Reading a Nanobody Interface on a Calcium-Binding Protein: Worked Problems

The surface to be covered is an edge of the target with two characters: strands that offer greasy side chains and open backbone, and nearby loops that carry several acidic residues. The target is a calcium-binding protein from Cyanophyceae, and the chain used here may be only one domain of it. The binder is a nanobody, which meets this surface mostly with its third loop, CDR3. Structures and binding outcomes alike are computed estimates, and only experiments could confirm them.

Target sequence: MGEDRITDFDIERDIILINRTTFTAIDSGDSFENVFATVTSNNDAATEDAVIVYNTDNGNLFYNQNGSDAGLGSGGVFVTLDNAPVVDADNFSFVG
Starting nanobody: QVQLVESGGGLVQAGGSLRLSCAASGRTDLIYPMGWFRQAPGKERDIVAAINTGDGSTYYADSVKGRFTISRDNAKNTVYLQMNSLKPEDTAVYYCNANLYFRASNIIIISWGQGTQVTVSS

This is the structural model for those sequences.
Amino acid sequence: MGEDRITDFDIERDIILINRTTFTAIDSGDSFENVFATVTSNNDAATEDAVIVYNTDNGNLFYNQNGSDAGLGSGGVFVTLDNAPVVDADNFSFVG
Amino acid sequence: QVQLVESGGGLVQAGGSLRLSCAASGRTDLIYPMGWFRQAPGKERDIVAAINTGDGSTYYADSVKGRFTISRDNAKNTVYLQMNSLKPEDTAVYYCNANLYFRASNIIIISWGQGTQVTVSS
Repeated sequence: MGEDRITDFDIERDIILINRTTFTAIDSGDSFENVFATVTSNNDAATEDAVIVYNTDNGNLFYNQNGSDAGLGSGGVFVTLDNAPVVDADNFSFVG
Repeated sequence: QVQLVESGGGLVQAGGSLRLSCAASGRTDLIYPMGWFRQAPGKERDIVAAINTGDGSTYYADSVKGRFTISRDNAKNTVYLQMNSLKPEDTAVYYCNANLYFRASNIIIISWGQGTQVTVSS
């Protein structure tokens, strides 16, 4: 899984489309609240149960392939929102 | 990411024509494809037309086939919607969108414009 940087994500107009065929730890029917969590340090991302973890201090989005298990599995940072915007469910769409 | 600016909307009599423009700026190298959607009051936003920025292939909703034409000016990163034989039921806010494909991350960013109003009077 690669990594890109998005320099000017617009919370009013931009949507991150997440394909479950790539992000296989996300089950159809999971609520956003169960899939997504925020942290304020990269180290805390490894201890979160949520599949998508966002570091609000630096804009890193983590894929937590392990779920409630320790660590991130084969996941990690998959994209960085350089402006560290305040994102919510309206900024994500899950398909596949 | 990209910014999308629509223009060309307005009030027109039934049977008339309008041309909408959508100018893209920013990371236009990632765009694949671009499209036009519309939303009438109280309705869902529906696809109108789309153009593949790679090979130029097009898609049209059945309700607009033969009347609307989508095209792209590659040099200006601008997509046009030529709307002919307009009907009152074409009245809506028309939105441009673009899908930005980030291959390294395997994600797509969907960016929307602000919309431009088209009103067709009988």

Residues are numbered sequentially along each chain. In the starting model, binder residues 102 to 111 of CDR3 lie along target residues Asp4 to Ile6 and Arg13 to Leu17, with Thr22, Phe23, Phe78 and Val79 close by. Each step below mutates the incumbent, the best design so far.

1. Problem: Arg103Tyr/Ser111Asp changes two CDR3 residues. Arg103 makes only slight contact with the target's Asp4, while Ser111 hydrogen-bonds to the target's Asp14. Does the double variant represent an improvement in predicted binding to the target?
Solution: No, a large predicted regression; the incumbent stays. The model gives no reliable placement for either new side chain, so there are no contacts to interpret. One plausible factor is that Asp111 brings a negative charge towards the negative Asp14, but the pair is not separated here.

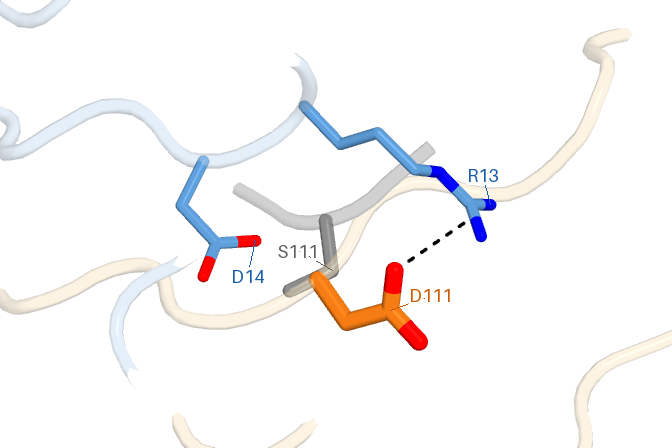
Ser111Asp beside the target's Arg13 and Asp14, with the old side chain gray, the new one orange and the target residues blue. In every panel, a dashed line is a polar contact in that particular model; the text counts only contacts that most of the models share.

2. Problem: Ile108 sits in mid-CDR3, where its backbone pairs with the backbone of the target's Leu17 and its side chain packs against the same residue. Would Ile108Thr tighten or loosen the predicted grip on the target?
Solution: Tighten it, by a plain margin in the prediction, so Thr108 is carried forward. Thr108 keeps both the backbone pairing and the packing on Leu17. The contacts therefore do not explain the gain; they show only that this spot tolerates a smaller, more polar side chain.

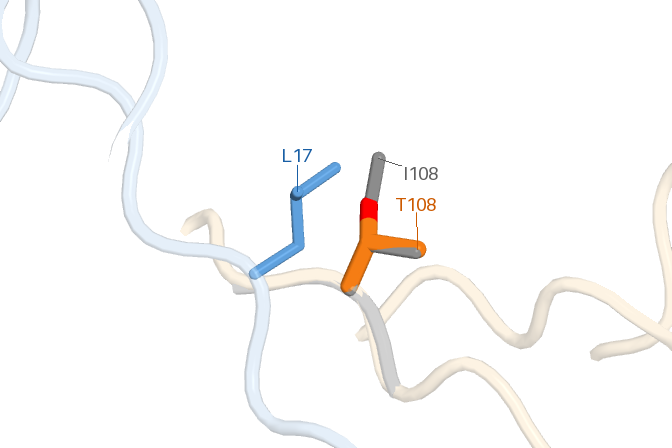
Ile108Thr beside the target's Leu17.

3. Problem: Asn106, also in CDR3, hydrogen-bonds to the target's Thr22 and packs against it. Sort Asn106Asp into one of three bins: predicted stronger binder, weaker binder, or no change.
Solution: Stronger binder, again by a plain predicted margin, and Asp106 joins the incumbent. It makes the same hydrogen bond and the same packing on Thr22. What changes is the charge, from neutral to negative, but the listed contacts do not show why that should help.

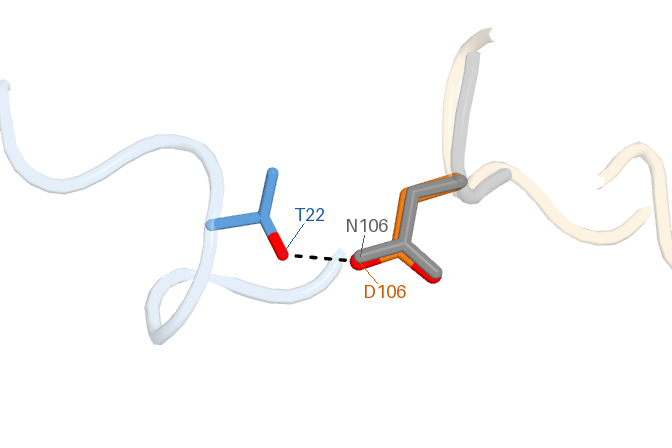
Asn106Asp beside the target's Thr22.

4. Problem: Ser105 is a busy CDR3 residue. Its backbone and its side chain each hydrogen-bond to the target's Asp4, and it packs on Asp4 and Phe78. Does the Ser105Thr variant represent an improvement in predicted binding?
Solution: No, a large predicted regression; Ser105 stays. Thr105 still hydrogen-bonds to Asp4 through its side chain, but the backbone bond is gone and its packing moves to Gly2, Glu3 and Phe78. The neighboring Ala104 also loses its packing on Gly2. The likely reason is size: the extra methyl group seems to be more than this tight spot can hold.

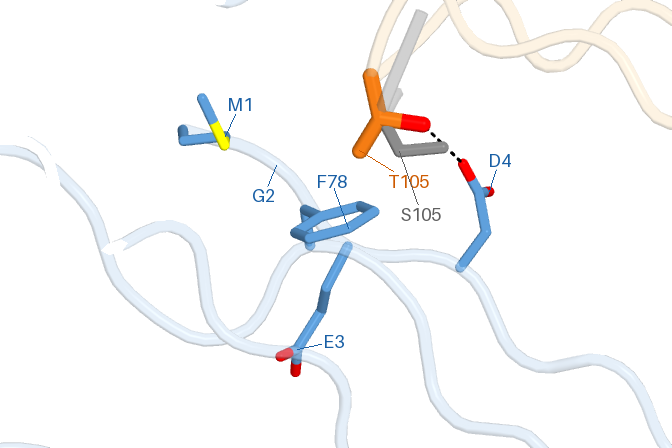
Ser105Thr beside the target's Met1, Gly2, Glu3, Asp4 and Phe78.

5. Problem: The same Ser105, with its paired hydrogen bonds to Asp4 and its packing on Asp4 and Phe78, is now trimmed. Would Ser105Ala tighten or loosen the predicted grip on the target?
Solution: Loosen it, plainly, according to the model, and Ser105 is kept. Ala105 retains the backbone hydrogen bond to Asp4 and the packing on Phe78, but not the side-chain hydrogen bond or the packing on Asp4. The missing hydroxyl is the probable cause, since alanine has nothing polar to offer Asp4.

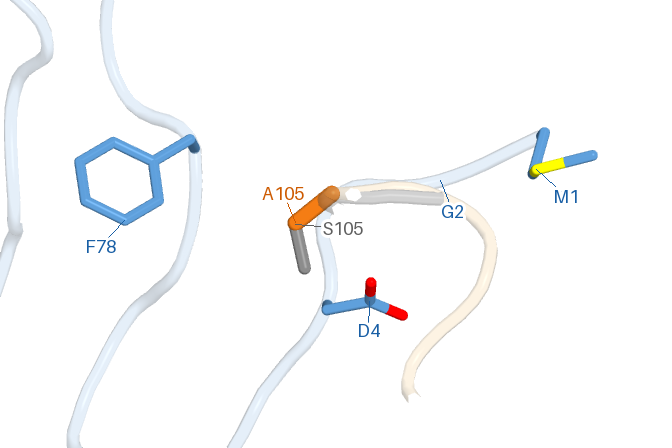
Ser105Ala beside the target's Met1, Gly2, Asp4 and Phe78.

6. Problem: Phe102, near the start of CDR3, packs its ring on the target's Asp4 and Ile6. Sort Phe102Tyr into one of three bins: predicted stronger binder, weaker binder, or no change.
Solution: No change to speak of in the prediction, so the incumbent keeps Phe102. Tyr102 packs on the same two residues. The aromatic ring appears to do the work here, and the added hydroxyl finds no new partner.

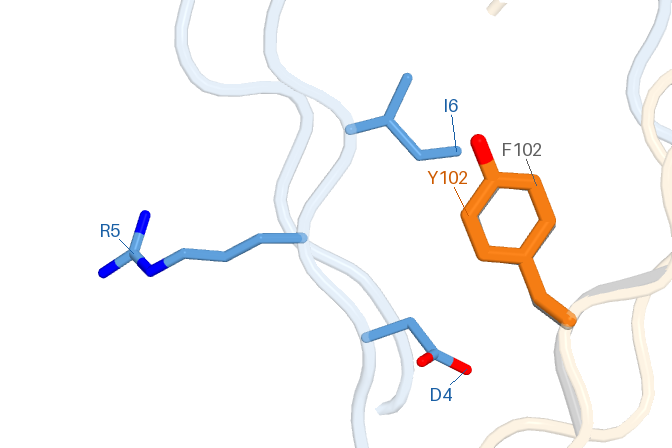
Phe102Tyr beside the target's Asp4, Arg5 and Ile6.

7. Problem: Thr108 pairs backbone to backbone with the target's Leu17 and packs on it. Does Thr108Asn represent an improvement in predicted binding?
Solution: No, a large predicted regression; Thr108 remains. The model cannot place Asn108 with confidence, so its contacts are unknown. Asparagine is more polar than threonine, which may suit the greasy Leu17 poorly.

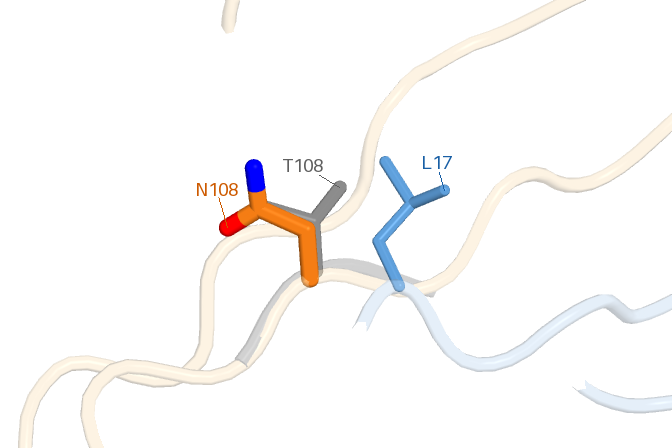
Thr108Asn beside the target's Leu17.

8. Problem: Asp29Ser/Asp106Asn joins a change in CDR1 to one in CDR3. Asp29 has no steady contact with the target, while Asp106 hydrogen-bonds to Thr22 and packs on it. Would the pair tighten or loosen the predicted grip?
Solution: Loosen it, plainly, by the computed ranking; both aspartates stay. Ser29 still has no steady contact, and Asn106 keeps the bond and packing at Thr22. Elsewhere the binder even gains hydrogen bonds, from Gln1 to Asp8 and from Arg27 to the backbone of Arg5. The contacts do not explain the loss, though it agrees with step 3, where the reverse change at position 106 is favored.

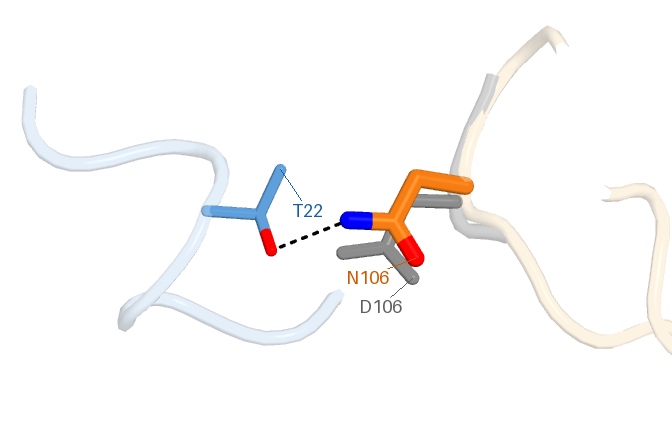
Asp106Asn beside the target's Thr22.

9. Problem: Thr108Asp/Ile109Arg puts two charged residues side by side in CDR3. Thr108 pairs with and packs on Leu17; Ile109 packs on the target's Ile6, Asp14 and Ile16. Sort the double variant: predicted stronger binder, weaker binder, or no change?
Solution: Weaker binder, by a large predicted margin, and neither mutation is kept. No trustworthy placement emerges for Asp108 or Arg109. Charged side chains probably fit badly against Leu17, Ile6 and Ile16, though the pair does not say which mutation costs more.

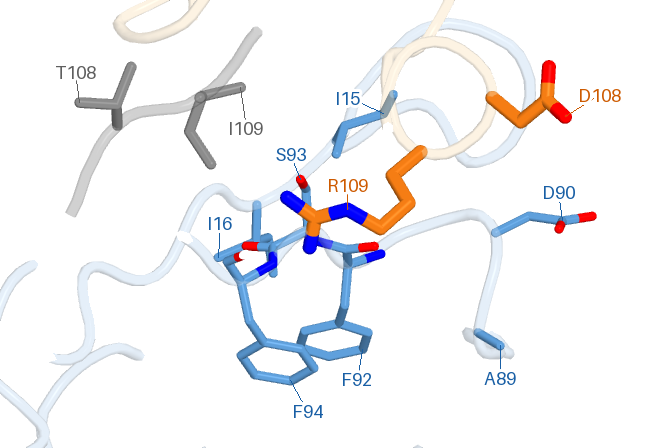
Thr108Asp and Ile109Arg, with the variant laid onto the earlier design's pose, near the target's Ile15, Ile16, Ala89, Asp90, Phe92, Ser93 and Phe94.

10. Problem: Ser105 holds Asp4 by backbone and side-chain hydrogen bonds and packs on Asp4 and Phe78. Does Ser105Asn represent an improvement in predicted binding?
Solution: No, a large predicted regression; serine stays. Asn105 turns to Phe78, packing on it and hydrogen-bonding to its backbone, and gives up every contact with Asp4. Ala104 loses its backbone pairing with Gly2, and Ile107 its packing on Val79, while Gln1 gains a backbone hydrogen bond to Asp8. The larger side chain probably does not fit where serine does.

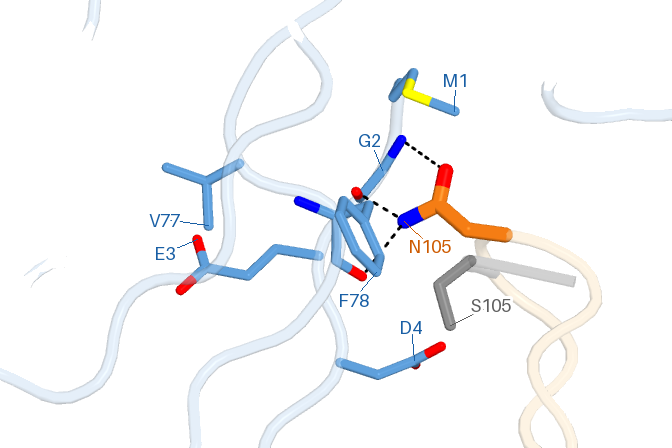
Ser105Asn beside the target's Met1, Gly2, Glu3, Asp4, Val77 and Phe78.

11. Problem: Thr108 again pairs with and packs on the target's Leu17. Would Thr108Leu, a larger and fully greasy replacement, tighten or loosen the predicted grip?
Solution: Loosen it, plainly, in the model's estimate, so Thr108 is retained. Leu108 keeps both the backbone pairing and the packing, and the contacts give no reason for the loss. Evidently a greasy neighbor does not by itself make a greasier side chain better.

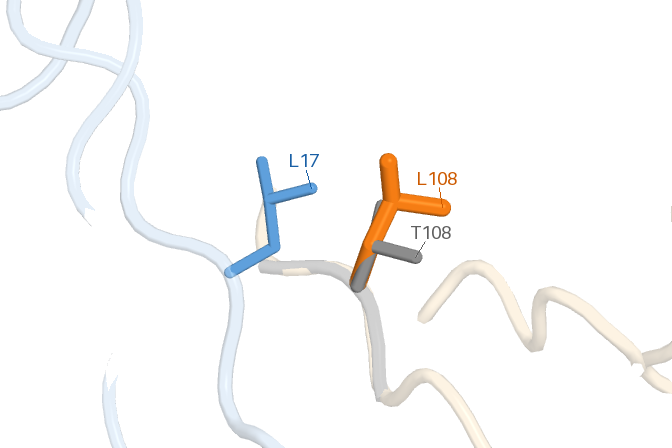
Thr108Leu beside the target's Leu17.

12. Problem: Pro33Leu/Ala104Arg couples CDR1 with CDR3. Pro33 has no steady contact with the target. Ala104 pairs its backbone with that of Gly2, packs on Gly2 and makes a backbone hydrogen bond to Asp4. Sort the double variant: predicted stronger binder, weaker binder, or no change?
Solution: Stronger binder, by a plain predicted margin, and both mutations enter the incumbent. Leu33 still has no steady contact. Arg104 keeps all that Ala104 did and now also packs on Glu3 and Asp4. A positive side chain beside two acidic residues is a likely source of help, but the two mutations are never tested apart.

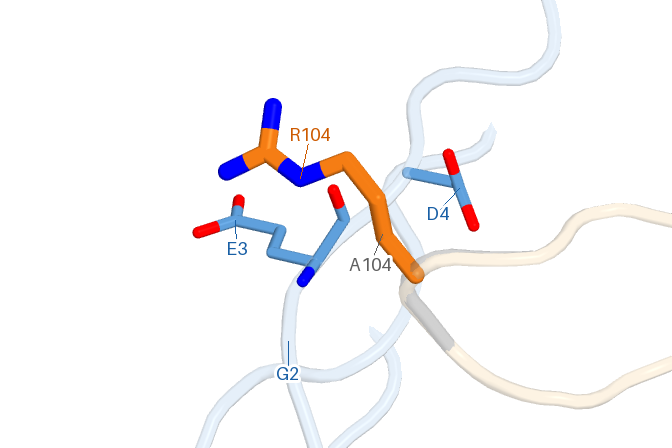
Ala104Arg beside the target's Gly2, Glu3 and Asp4.

13. Problem: Ile110, late in CDR3, pairs its backbone with that of the target's Ile15 and packs on Leu17. Does Ile110Leu represent an improvement in predicted binding?
Solution: No, a large predicted regression; Ile110 stays. Leu110 keeps the pairing and packs on Ile15 as well as Leu17, yet Gln1 loses its hydrogen bond to Thr7 and Arg104 its backbone pairing with Gly2. The different shape of leucine may disturb the fit, even though its size and greasiness match.

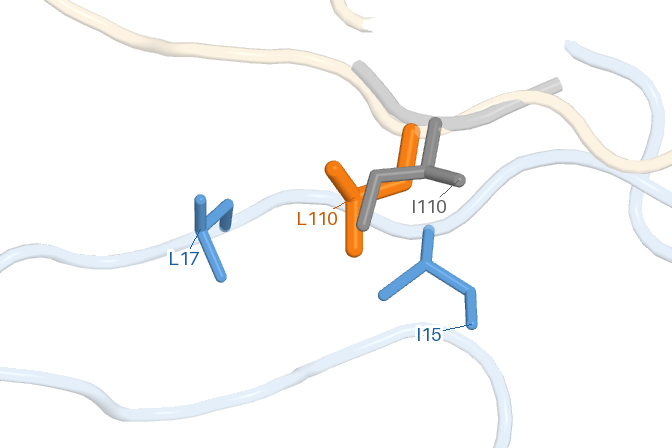
Ile110Leu beside the target's Ile15 and Leu17.

14. Problem: Thr108Asp now stands alone, at the position that pairs with and packs on Leu17. Would it tighten or loosen the predicted grip?
Solution: Loosen it, by a large predicted margin; Thr108 is kept. The whole binder shifts in the model, and Asp108 has no steady contact with the target. Gln1 loses its bond to Thr7, and Ser105 its packing on Phe78. A negative charge is probably unwelcome against Leu17.

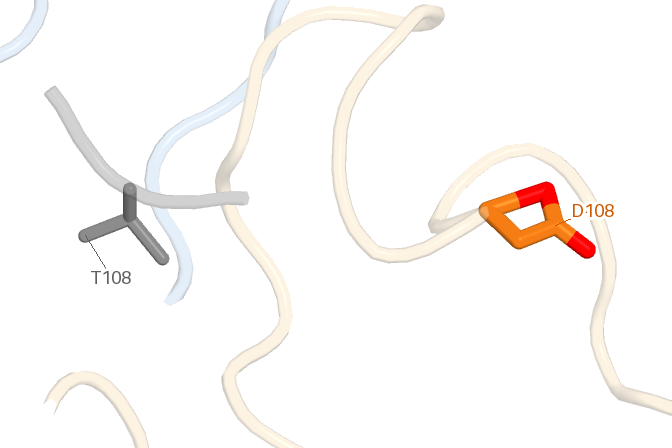
Thr108Asp, with the old binder laid onto the new pose; no target residue is close enough to be drawn.

15. Problem: Ile110 pairs with Ile15 through its backbone and packs on Leu17 through its side chain. Sort Ile110Thr: predicted stronger binder, weaker binder, or no change?
Solution: Weaker binder, by a large predicted margin, so Ile110 remains. Thr110 keeps the pairing but not the packing on Leu17. Gln1 trades its bond to Thr7 for backbone pairing with Asp8, and Ser105 no longer packs on Phe78. The smaller, more polar side chain likely leaves Leu17 poorly covered.

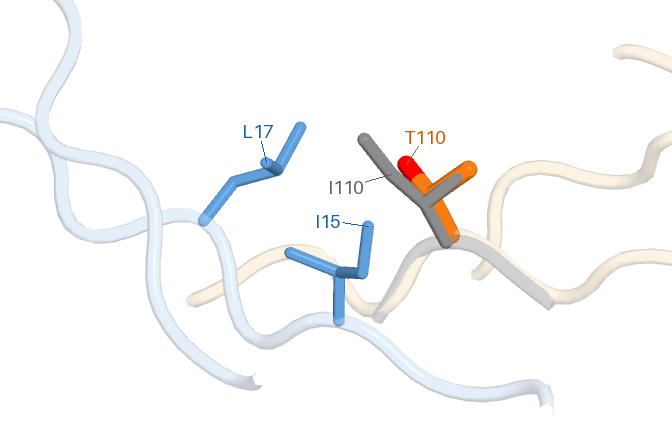
Ile110Thr beside the target's Ile15 and Leu17.

16. Problem: Phe102Met/Ile110Leu alters both ends of the CDR3 contact. Phe102 packs on Asp4 and Ile6; Ile110 pairs with Ile15 and packs on Leu17. Does the double variant represent an improvement in predicted binding?
Solution: No, a plain predicted regression, and neither mutation is kept. Met102 packs on the same residues as Phe102, and Leu110 adds packing on Ile15. Gln1 exchanges its bond to Thr7 for a backbone bond to Asp8. Leucine at 110 already looks costly alone in step 13, so the part played by Met102 stays unclear.

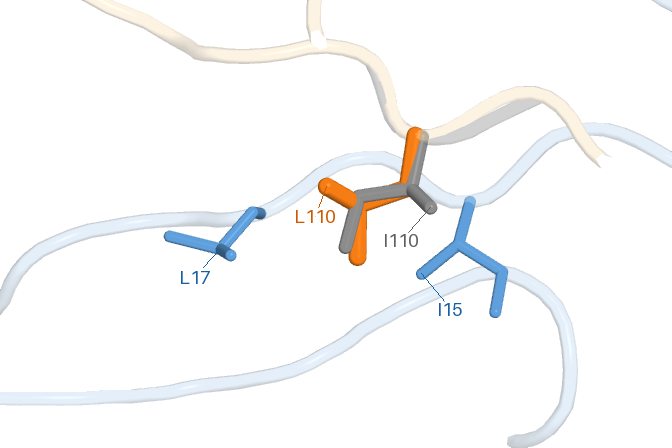
Ile110Leu, from the pair with Phe102Met, beside the target's Ile15 and Leu17.

17. Problem: Asp29Ser/Ile110Leu combines a CDR1 residue without steady contact and the CDR3 residue that pairs with Ile15 and packs on Leu17. Would the pair tighten or loosen the predicted grip?
Solution: Loosen it, by a large predicted margin; the incumbent is unchanged. Ser29 still touches nothing steadily, and Leu110 again pairs with Ile15 and packs on both Ile15 and Leu17. Ser105 swaps its packing on Phe78 for a hydrogen bond to that residue's backbone. Leucine's shape is again a reasonable suspect, with any share from Ser29 unresolved.

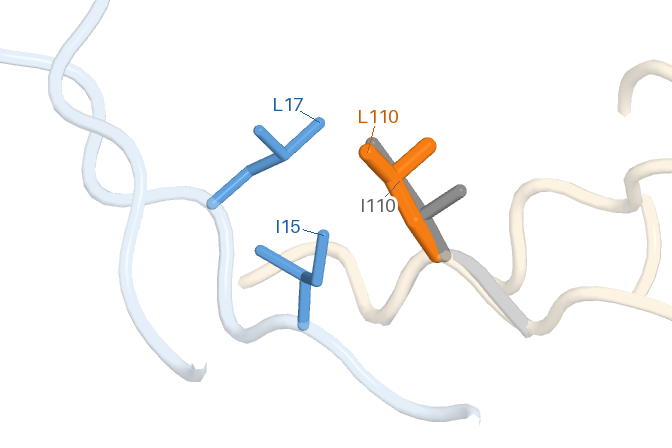
Ile110Leu, from the pair with Asp29Ser, beside the target's Ile15 and Leu17.

18. Problem: Arg104Tyr/Thr108Leu changes two CDR3 contacts. Arg104 pairs with Gly2, packs on Gly2, Glu3 and Asp4, and makes a backbone hydrogen bond to Asp4; Thr108 pairs with and packs on Leu17. Sort the double variant: predicted stronger binder, weaker binder, or no change?
Solution: Weaker binder, by a large predicted margin; Arg104 and Thr108 both stay. Tyr104 loses the pairing with Gly2 and the packing on Glu3, while Leu108 keeps its contacts. Losing a positive charge near Glu3 and Asp4 probably hurts, and Leu108 is already unfavorable alone in step 11.

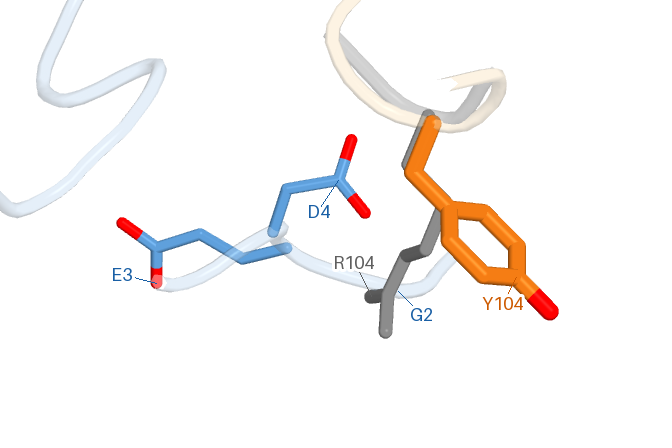
Arg104Tyr beside the target's Gly2, Glu3 and Asp4.

19. Problem: Ser105Arg/Ser111Asp replaces two small CDR3 serines. Ser105 hydrogen-bonds to Asp4 and packs on Asp4 and Phe78; Ser111 hydrogen-bonds to Asp14. Does the double variant represent an improvement in predicted binding?
Solution: No, a large predicted regression, and both serines stay. Neither new side chain has a dependable position in the model. Arginine is probably too large for the place of Ser105, and Asp111 may repel Asp14, but the two effects cannot be divided.

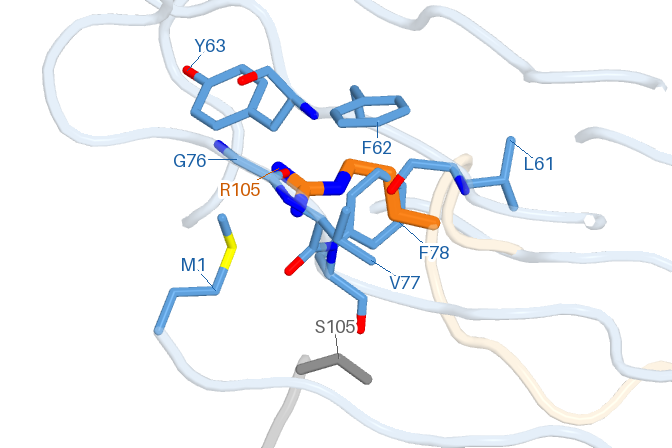
Ser105Arg, with the variant laid onto the earlier design's pose, near the target's Met1, Leu61, Phe62, Tyr63, Gly76, Val77 and Phe78.

The overall best is the incumbent left by step 12, which carries Pro33Leu, Ala104Arg, Asn106Asp and Ile108Thr. It is predicted to bind far better than the starting design.

Final nanobody: QVQLVESGGGLVQAGGSLRLSCAASGRTDLIYLMGWFRQAPGKERDIVAAINTGDGSTYYADSVKGRFTISRDNAKNTVYLQMNSLKPEDTAVYYCNANLYFRRSDITIISWGQGTQVTVSS

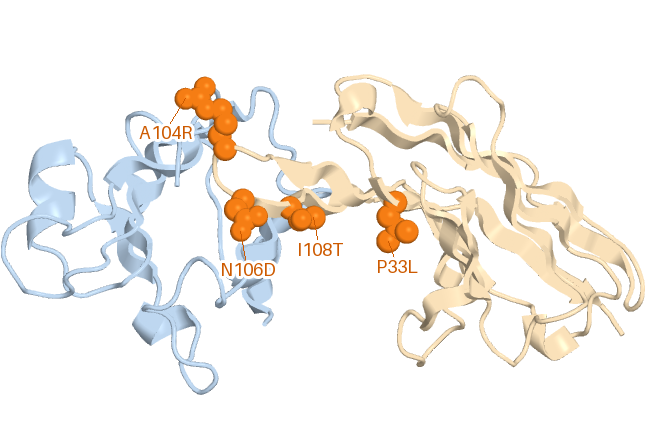
The whole final complex, with the target pale blue, the binder pale orange and the side chains that differ from the start as orange spheres.

What does this target want from a binder? The predictions favor a CDR3 that runs along Arg13 to Leu17 and reaches Gly2 to Ile6. Position 105 wants serine, small and able to hydrogen-bond to Asp4: alanine, threonine and asparagine all fare worse alone, and arginine fails in a pair. Position 110 wants isoleucine over Leu17, since both leucine and threonine are costly. Position 108 favors threonine; isoleucine and leucine rank lower, and asparagine and aspartate much lower, although the contacts explain only part of this.

Position 102 is served equally well by phenylalanine or tyrosine. Position 106 favors aspartate at Thr22, for reasons the contacts do not reveal. Arginine at 104 looks well suited to Glu3 and Asp4, but its benefit arrives together with Pro33Leu. Ile109 is best left greasy and Ser111 small and uncharged, advice that rests only on paired mutations. Above all, the predictions advise against a negative charge facing Leu17 and against bulk at position 105.